# Mutating a minibinder against a bacterial HEAT repeat protein

The target was a bacterial HEAT repeat domain-containing protein.

Target sequence: MRQHCSSSASRSLRFWLPCFIATVLLCSCQGPNYKVSDRGPWAGLASEEPVVRTQTIHAIAGTLNRNLAPLLFPLLNDRDKWVRLNARSTILLLAGERKDSAPKYDYLAPPRARRYAVSDHQQWWNRLSSPALLSP

Starting minibinder sequence: DDDDDDDDDDDDDDDERQEKFMIKLFKIFAKRSSSNPQNLRALAKWINNNKDEIKENHKDEPYDKSEYKIIKILKKIFKKLIKKLKKKQKK

This is the structural model for those sequences.
């Protein structure tokens, strides 16, 4: 009697329907990542001190590791304009020759425009990281 | 104009203290990047990106005090960087 309450027919139907629904939901729910990294070697990006956030951005720039650029996209909406400036400049540095296709950005823009900039940069970067989808 | 001559150990204002730390961070970043020749070109691009972003946002408005000081600092660091690049070219 105790085991019948854990297994329902809806769970079975849910099992192979979720492959289809999860694919649709993942496409629909793949929104911008506004979360600033607060763990690991780049936890300084979440510091309350704008100087520490900037120092961490500079450390990322020094690696020249393009895989770290996504950590900077949320900082395009940082409350400190210097953090926003340093984040944008470092994103362009890590993009290298692909920086010419980067979205427009205004580090003094109001918060709504800055939120769009976060999304625009994430979409831009995803296009750079998806080599096979649209190639001839 | 003589704004470049100030030492950075006298400022008491909160804005000036934060600028002082920002100057220190740029100097530290420039020093570490300059020990690797590949990073010198990257640092130059990074400095120019910052200068271009500030200039584009002030076509219609004057710089505030902090932005003016940052532009002067970036120009100073860039001049030192170019001298270093020229010395490494000759060697």
């Amino acid at each position: 009697m105790r085991q019948h309450c854990s297994s329902s027919a809806s769970r079975s139907l849910r099992f192979w329907l979720p492959c289809f629904i999860a694919t649709v939901l993942l496409c629909s729910c793949q929104g911008p990542n506004y979360k600033v990294s607060d763990r690991g070697p780049w936890a300084g990006l979440a510091s309350e001190e704008p100087v520490v956030r900037t120092q961490t951005i500079h450390a990322i720039a020094g690696t020249l590791n393009r895989n770290l650029a996504p950590l900077l996209f949320p900082l395009l909406n940082d409350r400190d304009k210097w953090v926003r400036l340093n984040a944008r400049s470092t994103i362009l540095l890590l993009a290298g020759e692909r920086k010419d296709s980067a979205p427009k950005y205004d580090y003094l823009a109001p918060p709504r425009a800055r939120r769009y900039a976060v999304s625009d940069h994430q979409q831009w970067w995803n296009r750079l990281s998806s080599p096979a989808l649209l190639s001839p | 104009d003589d704004d470049d001559d100030d030492d950075d150990d006298d400022d008491d204002d909160d804005d000036e203290r934060q600028e002082k730390f920002m100057i220190k961070l740029f100097k530290i970043f420039a020093k570490r990047s300059s020990s690797n020749p590949q990073n010198l070109r990257a640092l130059a691009k990074w400095i120019n990106n910052n200068k271009d972003e500030i200039k584009e946002n002030h076509k219609d408005e004057p710089y505030d005090k902090s932005e003016y000081k940052i532009i002067k600092i970036l120009k100073k660091i860039f001049k030192k960087l170019i001298k270093k690049l020229k010395k490494k070219q000759k060697k």

Every structure and change in binding described here was predicted by computation, and none was measured.

Step 1. Predicted affinity after A42G stood far below that of the starting design, which remained the current lead. Ala42, in the binder's second helix, had rested against the target's Leu64 and Leu93, whereas the glycine variant could not be placed reliably on the target. Glycine removes the methyl group that met those leucines and also tends to loosen a helix, so either effect may have contributed.

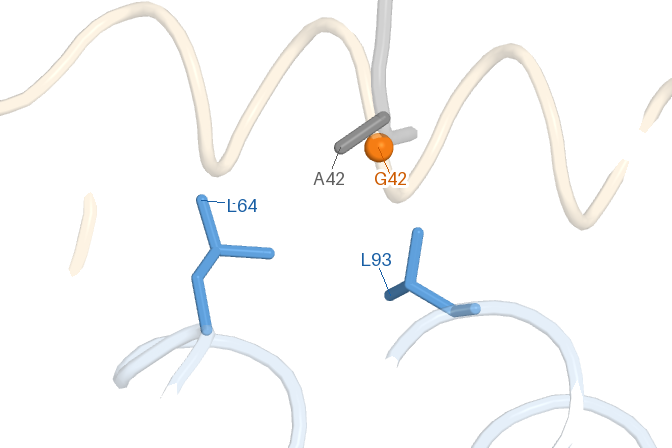
A42G laid onto the earlier design's pose, with the old side chain gray, the new residue orange, and target Leu64 and Leu93 blue. The close-ups each come from a single predicted structure, whose polar contacts are dashed; the text counts only contacts that most of the models share.

Step 2. The effect of L25K, N50D and E67D on modelled binding was severely detrimental. In the current lead, Leu25 of the first helix touched target Val51, Thr54 and Gln55, and Asn50 of the second hydrogen-bonded to target Ser89. Glu67 of the third formed a salt bridge with target Lys81 and a hydrogen bond with target Tyr107. The variant had no dependable pose and was dropped. Burying new charges or shortening the reach to Lys81 could have been responsible, but these effects were not separated.

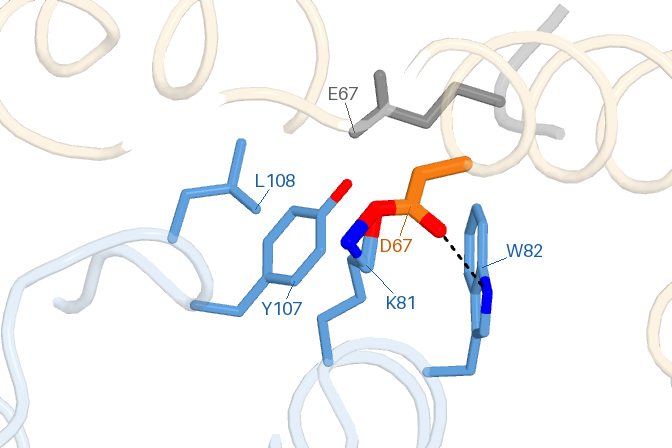
E67D with target Lys81, Trp82, Tyr107 and Leu108.

Step 3. Taken on its own, N50Q appeared binding-neutral in the prediction and was not kept. The longer amide still lay against target Leu85, but its hydrogen bond moved from target Ser89 to Asn86, while binder Met22 lost touch with target Thr54. Exchanging one polar partner for another seems to have been an even trade.

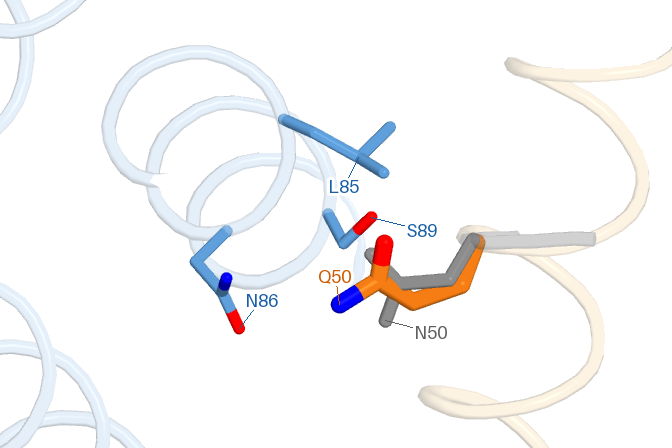
N50Q with target Leu85, Asn86 and Ser89.

Step 4. The computed binding call for N49I was a gain, and this variant became the current lead. Asn49, in the second helix, had touched target Ser89 and Leu92 and hydrogen-bonded to Lys99. Isoleucine gave up that bond but stayed in contact with the same residues and reached target Leu93 as well. A branched hydrocarbon probably suited this leucine-lined patch better than an amide did, especially since hydrogen bonds to flexible surface lysines are often worth little.

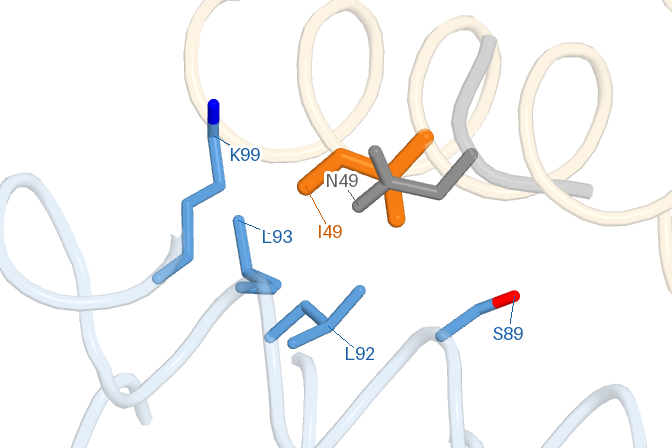
N49I with target Ser89, Leu92, Leu93 and Lys99.

Step 5. With E53Q and N57H, the binder ended up binding better in the model, and both second-helix mutations were carried forward. Glu53 had formed a salt bridge with target Arg88; Gln53 instead hydrogen-bonded to target Ser89 and the backbone of Leu85. Asn57 had leaned on target Asp106 and Tyr107, whereas His57 hydrogen-bonded to Asp106 and touched Leu108. The new hydrogen bonds may have outweighed the lost charge pair, although neither mutation could be credited alone.

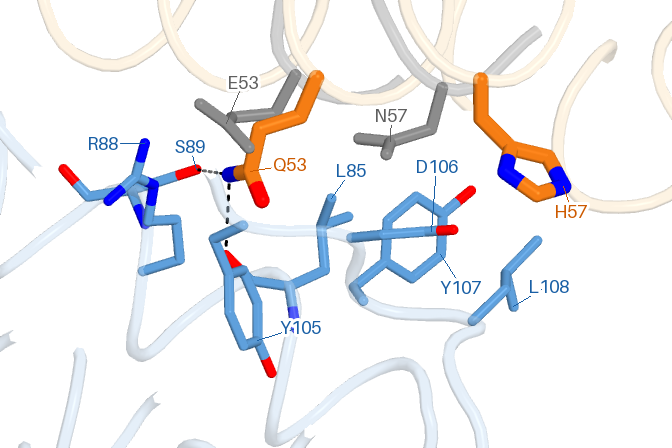
E53Q and N57H with target Leu85, Arg88, Ser89, Asp106, Tyr107 and Leu108.

Step 6. Expected affinity after N39K stood about level with that of the current lead, which was retained. Asparagine and lysine alike only grazed target Gly62 and Leu64 from this second-helix position. Some contacts shifted elsewhere, but a side chain at the rim of the interface can remain largely in water, which may explain why the added charge mattered so little.

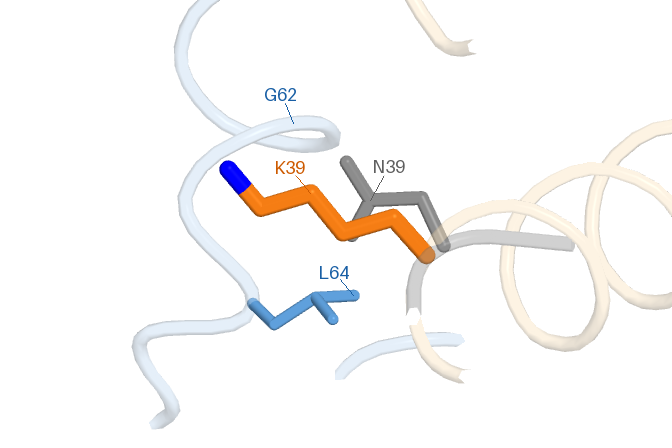
N39K with target Gly62 and Leu64.

Step 7. The predicted effect of N50T on binding was neutral, so the binder kept Asn50. Threonine preserved the hydrogen bond to target Ser89 and added contact with Leu85. Asparagine, glutamine and threonine had now fared alike here, suggesting that the site distinguished little among these uncharged polar side chains.

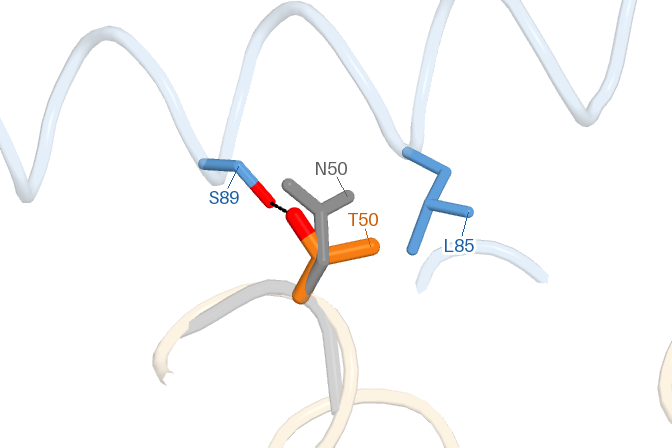
N50T with target Leu85 and Ser89.

Step 8. Taken together, Q18S and L25V appeared to disfavor binding in the model and were discarded. In the first helix, Gln18 had no stable partner at this stage, and serine merely brushed target Trp82. Valine at position 25 held on to target Thr54 and Gln55 but lost leucine's contact with Val51. Its shorter reach was a plausible cause, though a contribution from the serine could not be excluded.

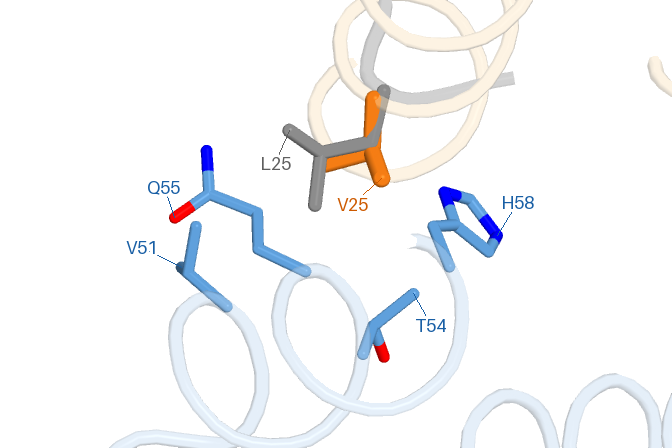
L25V with target Val51, Thr54, Gln55 and His58.

Step 9. The computed binding call for F21L with A42S was no change, and the current lead stayed. Leucine at position 21, in the first helix, met target Val51 as phenylalanine had, and serine at position 42 met target Leu64 as alanine had. Unlike the glycine of step 1, serine retains a side-chain carbon, which may have been enough to serve this spot.

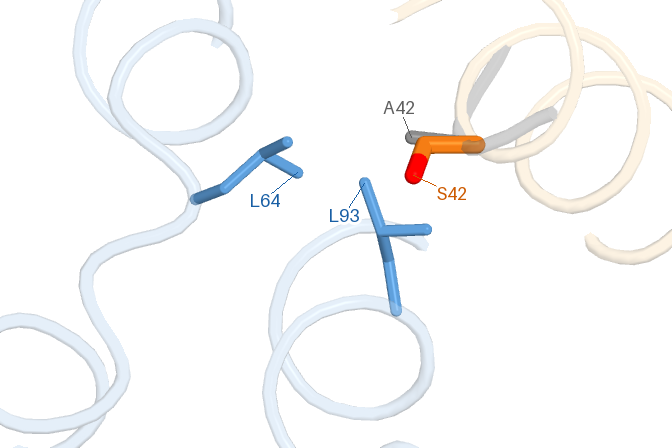
A42S with target Leu64 and Leu93.

Step 10. As for F21W, L25I and Q53R, the binder ended up with weaker predicted binding, and none was adopted. Trp21 added target Pro50 to the existing Val51 contact, and Ile25 kept leucine's partners. Arg53, however, lost glutamine's hydrogen bonds to target Leu85 and Ser89 and brought a positive charge close to target Arg88. The binder also shifted on the target. Repulsion between the arginines was a reasonable explanation, but it was not tested separately.

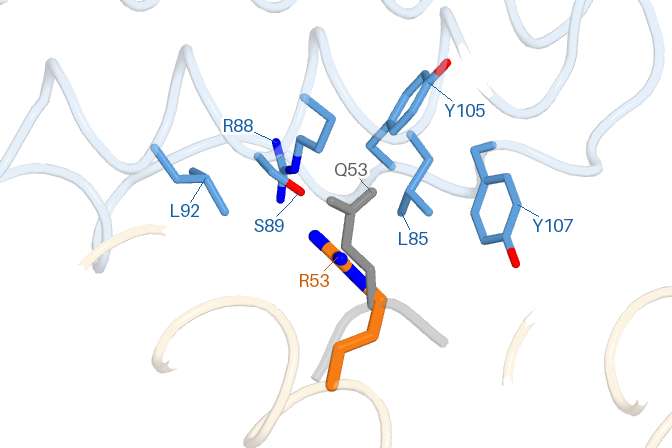
Q53R with target Leu85, Arg88, Ser89, Leu92, Tyr105 and Tyr107.

Step 11. Modelled affinity after N39K, N50M and K88L stood above that of the current lead, and the variant took its place. Met50 exchanged asparagine's hydrogen bond to target Ser89 for packing across Leu85, Asn86 and Ser89. Binder position 39 still only skimmed the target, and binder position 88, in the third helix, made no lasting contact before or after. Elsewhere, binder Asp15 engaged target Lys81 and Trp82, while some other first-helix contacts lapsed. Flexible, nonpolar methionine may have fitted the surface better, but the gain belonged to the set.

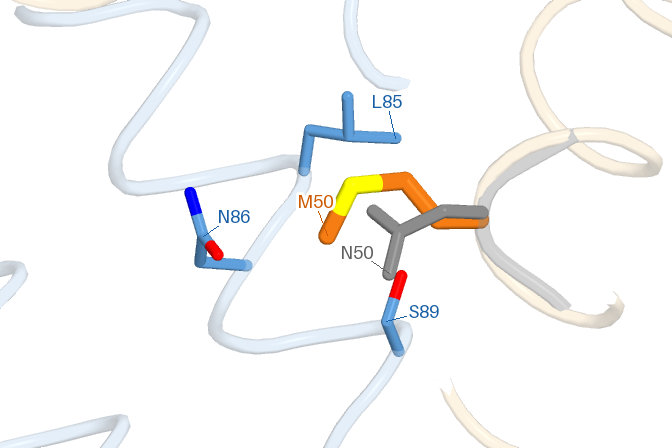
N50M with target Leu85, Asn86 and Ser89.

Step 12. The effect of F29M, A42H and S66D on predicted binding was strongly detrimental, and the set was rejected. Phe29, in the first helix, had rested on target Gly62, while methionine scarcely reached His58. Binder positions 42 and 66 still touched target Leu64 and Trp82, respectively, but binder Asp15 lost its hold on Trp82. Histidine may have been too bulky for alanine's place, or the new third-helix carboxylate may have been unwelcome beside the tryptophan. The contacts did not clearly account for so large a loss.

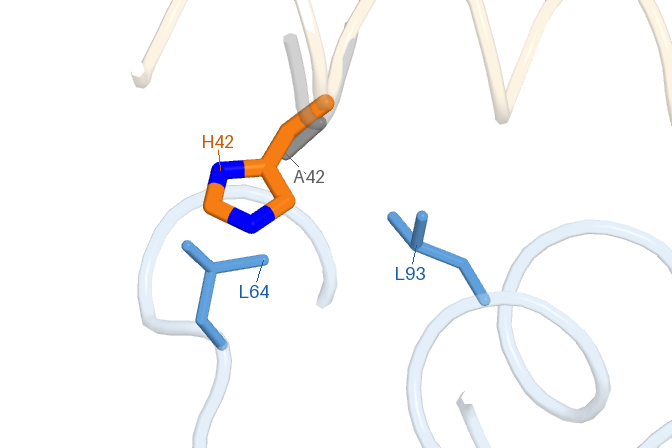
A42H with target Leu64 and Leu93.

Step 13. Taken on its own, F29H appeared to favor binding in the prediction, and it joined the current lead. Where phenylalanine had touched target Gly62, histidine lay against target His58 and hydrogen-bonded to it. An imidazole keeps a flat ring while adding nitrogens that can donate or accept a hydrogen bond, which probably suited this polar neighbor. Salt bridges also appeared from binder Asp9 to target Arg84 and from binder Glu67 to target Lys81, so the benefit may have extended beyond the site.

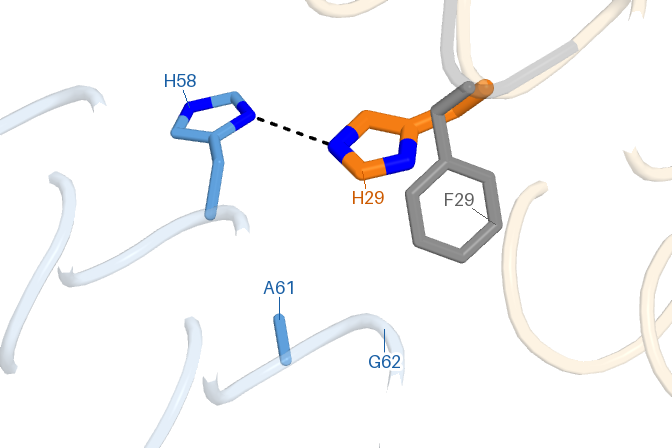
F29H with target His58, Ala61 and Gly62.

Step 14. The computed binding call for F21W with I82K was no change, and neither was kept. Phe21 had contacted target Val51 and Gln55; tryptophan added Thr54 and a hydrogen bond to the Val51 backbone. Binder position 82, in the third helix, had no regular target partner with either side chain, and the bridge from binder Asp9 to target Arg84 disappeared. Richer local contacts thus did not guarantee a better design.

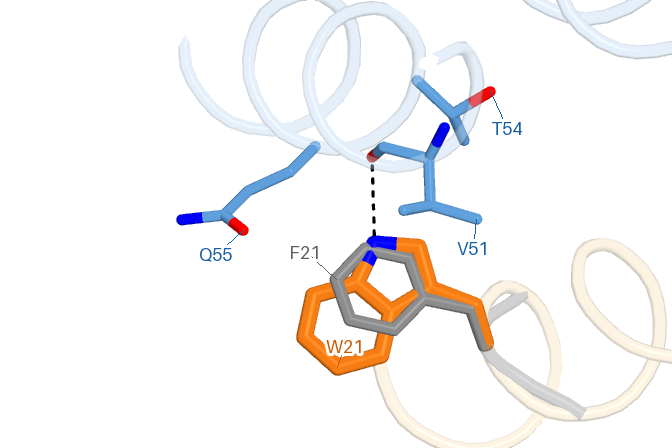
F21W with target Val51, Thr54 and Gln55.

Step 15. As for L25V, the binder ended up binding far worse in the model, so Leu25 stayed. Leucine had spanned target Thr54, Gln55 and His58, but valine reached only His58. The hydrogen bond from binder His29 to that histidine also vanished, as did more distant contacts. Valine is shorter and less comfortable in a helix, and it may have unsettled the seating of the first helix. This isolated mutation strengthened the suspicion raised in step 8.

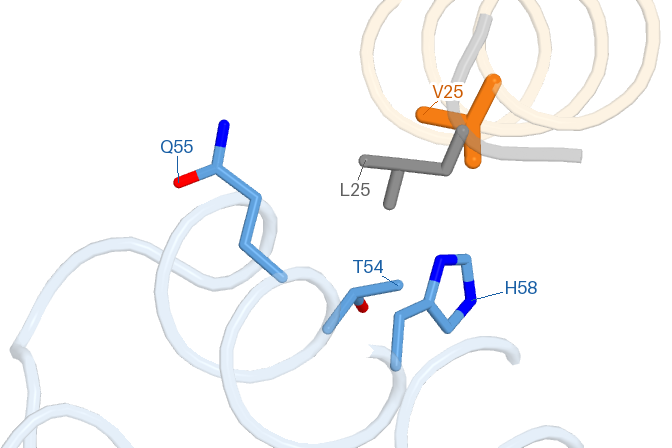
L25V with target Thr54, Gln55 and His58.

Step 16. Predicted affinity after F21W and D60K stood roughly level with that of the current lead, which was left unchanged. Tryptophan again added target Thr54 and the Val51 backbone bond to phenylalanine's contacts. Position 60, in a binder loop, formed no persistent contact with either charge. Together with step 14, this suggested that the larger ring was tolerated but offered little.

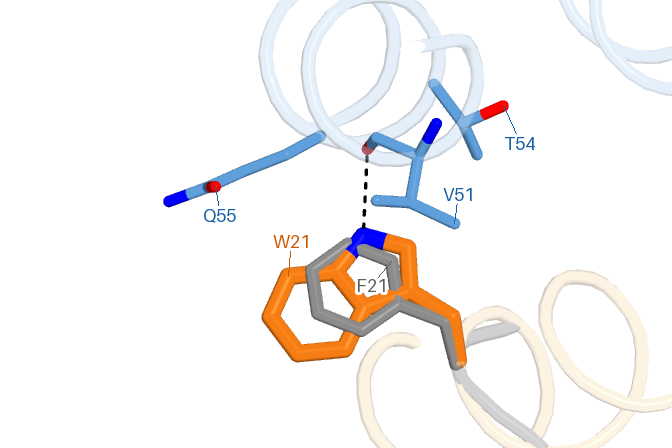
F21W with target Val51, Thr54 and Gln55.

Step 17. The effect of D15Q, R17M and Q18A on computed binding was detrimental, and the original first-helix residues were retained. Asp15 had paired with target Lys81 and hydrogen-bonded to Trp82, and Arg17 had paired with target Glu49. Gln18 by now hydrogen-bonded to target Thr54, Asp80 and the Pro50 backbone. Of the replacements, only Ala18 kept a contact, with target Trp82. Dismantling this polar network probably caused the loss, though each mutation's share was unknown.

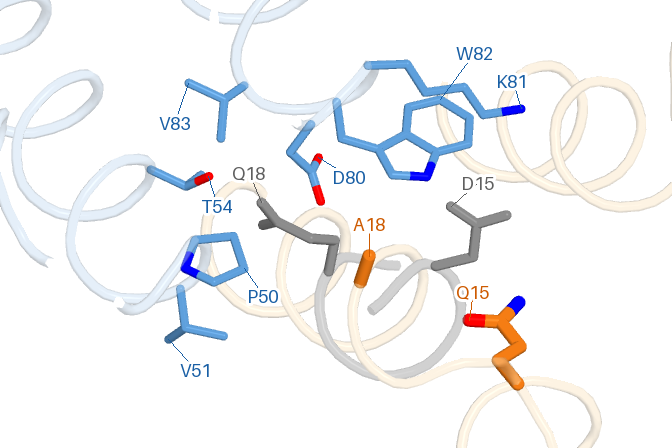
Q18A and D15Q with target Pro50, Val51, Thr54, Asp80, Lys81 and Trp82.

Step 18. Taken together, M50T and D60K appeared to disfavor predicted binding and were not adopted. Threonine touched target Leu85 and restored a hydrogen bond to Ser89, but gave up methionine's packing against Asn86 and Ser89. Binder Glu67 also lost its bridge to target Lys81. Because binder position 60 again had no stable partner, and D60K had been tolerated in step 16, the removal of methionine was the likelier cause.

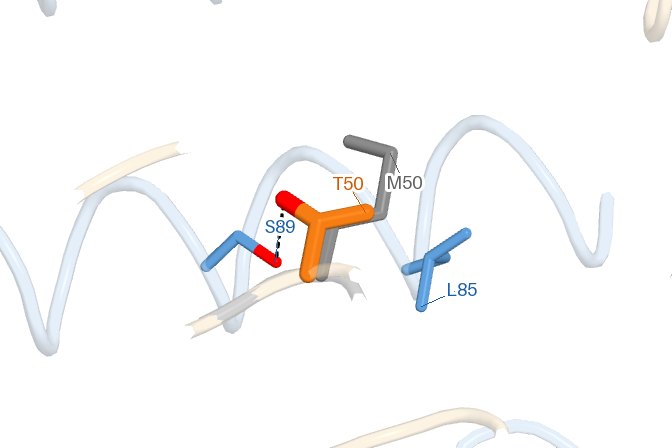
M50T with target Leu85 and Ser89, the old binder laid onto the new pose.

The best design overall was the one reached in step 13, carrying F29H, N39K, N49I, N50M, E53Q, N57H and K88L. Its predicted binding was far better than that of the starting design, and its interface was modelled with confidence.

Final sequence: DDDDDDDDDDDDDDDERQEKFMIKLFKIHAKRSSSNPQKLRALAKWINIMKDQIKEHHKDEPYDKSEYKIIKILKKIFKKLIKKLKKLQKK

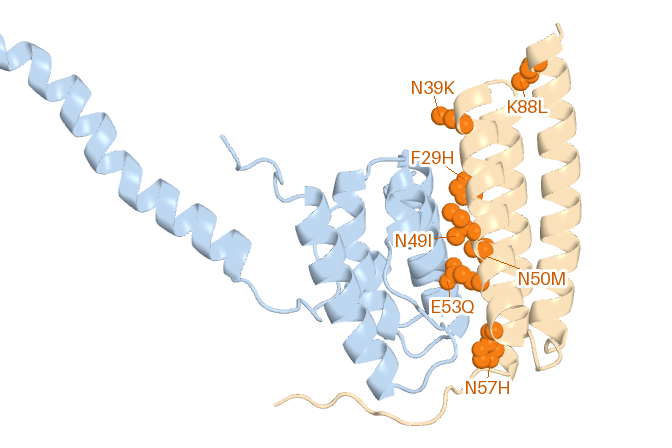
The whole final complex, with the target pale blue, the binder pale orange and the side chains that differ from the start as orange spheres.

Against this target, the predictions favored a nonpolar center on the binder's second helix. Trp46, Ile49, Met50 and Ile54 covered the surface around target Leu85, Ser89, Leu92 and Leu93, although Trp46 and Ile54 were never varied. Beside them, the favored design had a small side chain at position 42 and the hydrogen-bonding Gln53 and His57, facing target Ser89 and Asp106.

On the first helix, the predictions favored leucine at position 25, histidine at 29 opposite target His58, and the polar set of Asp15, Arg17 and Gln18. Position 21 appeared to accept phenylalanine, leucine or tryptophan. Farther along the binder, acidic Asp64 and Glu67 paired with target Lys81, and Ile70 lay against target Trp82.

The clearest predicted liabilities were glycine at binder position 42 and valine at 25. Combined mutations also argued, less directly, against bulk at 42, charge at 25 or 50, a positive residue beside target Arg88, and removal of the first helix's polar contacts.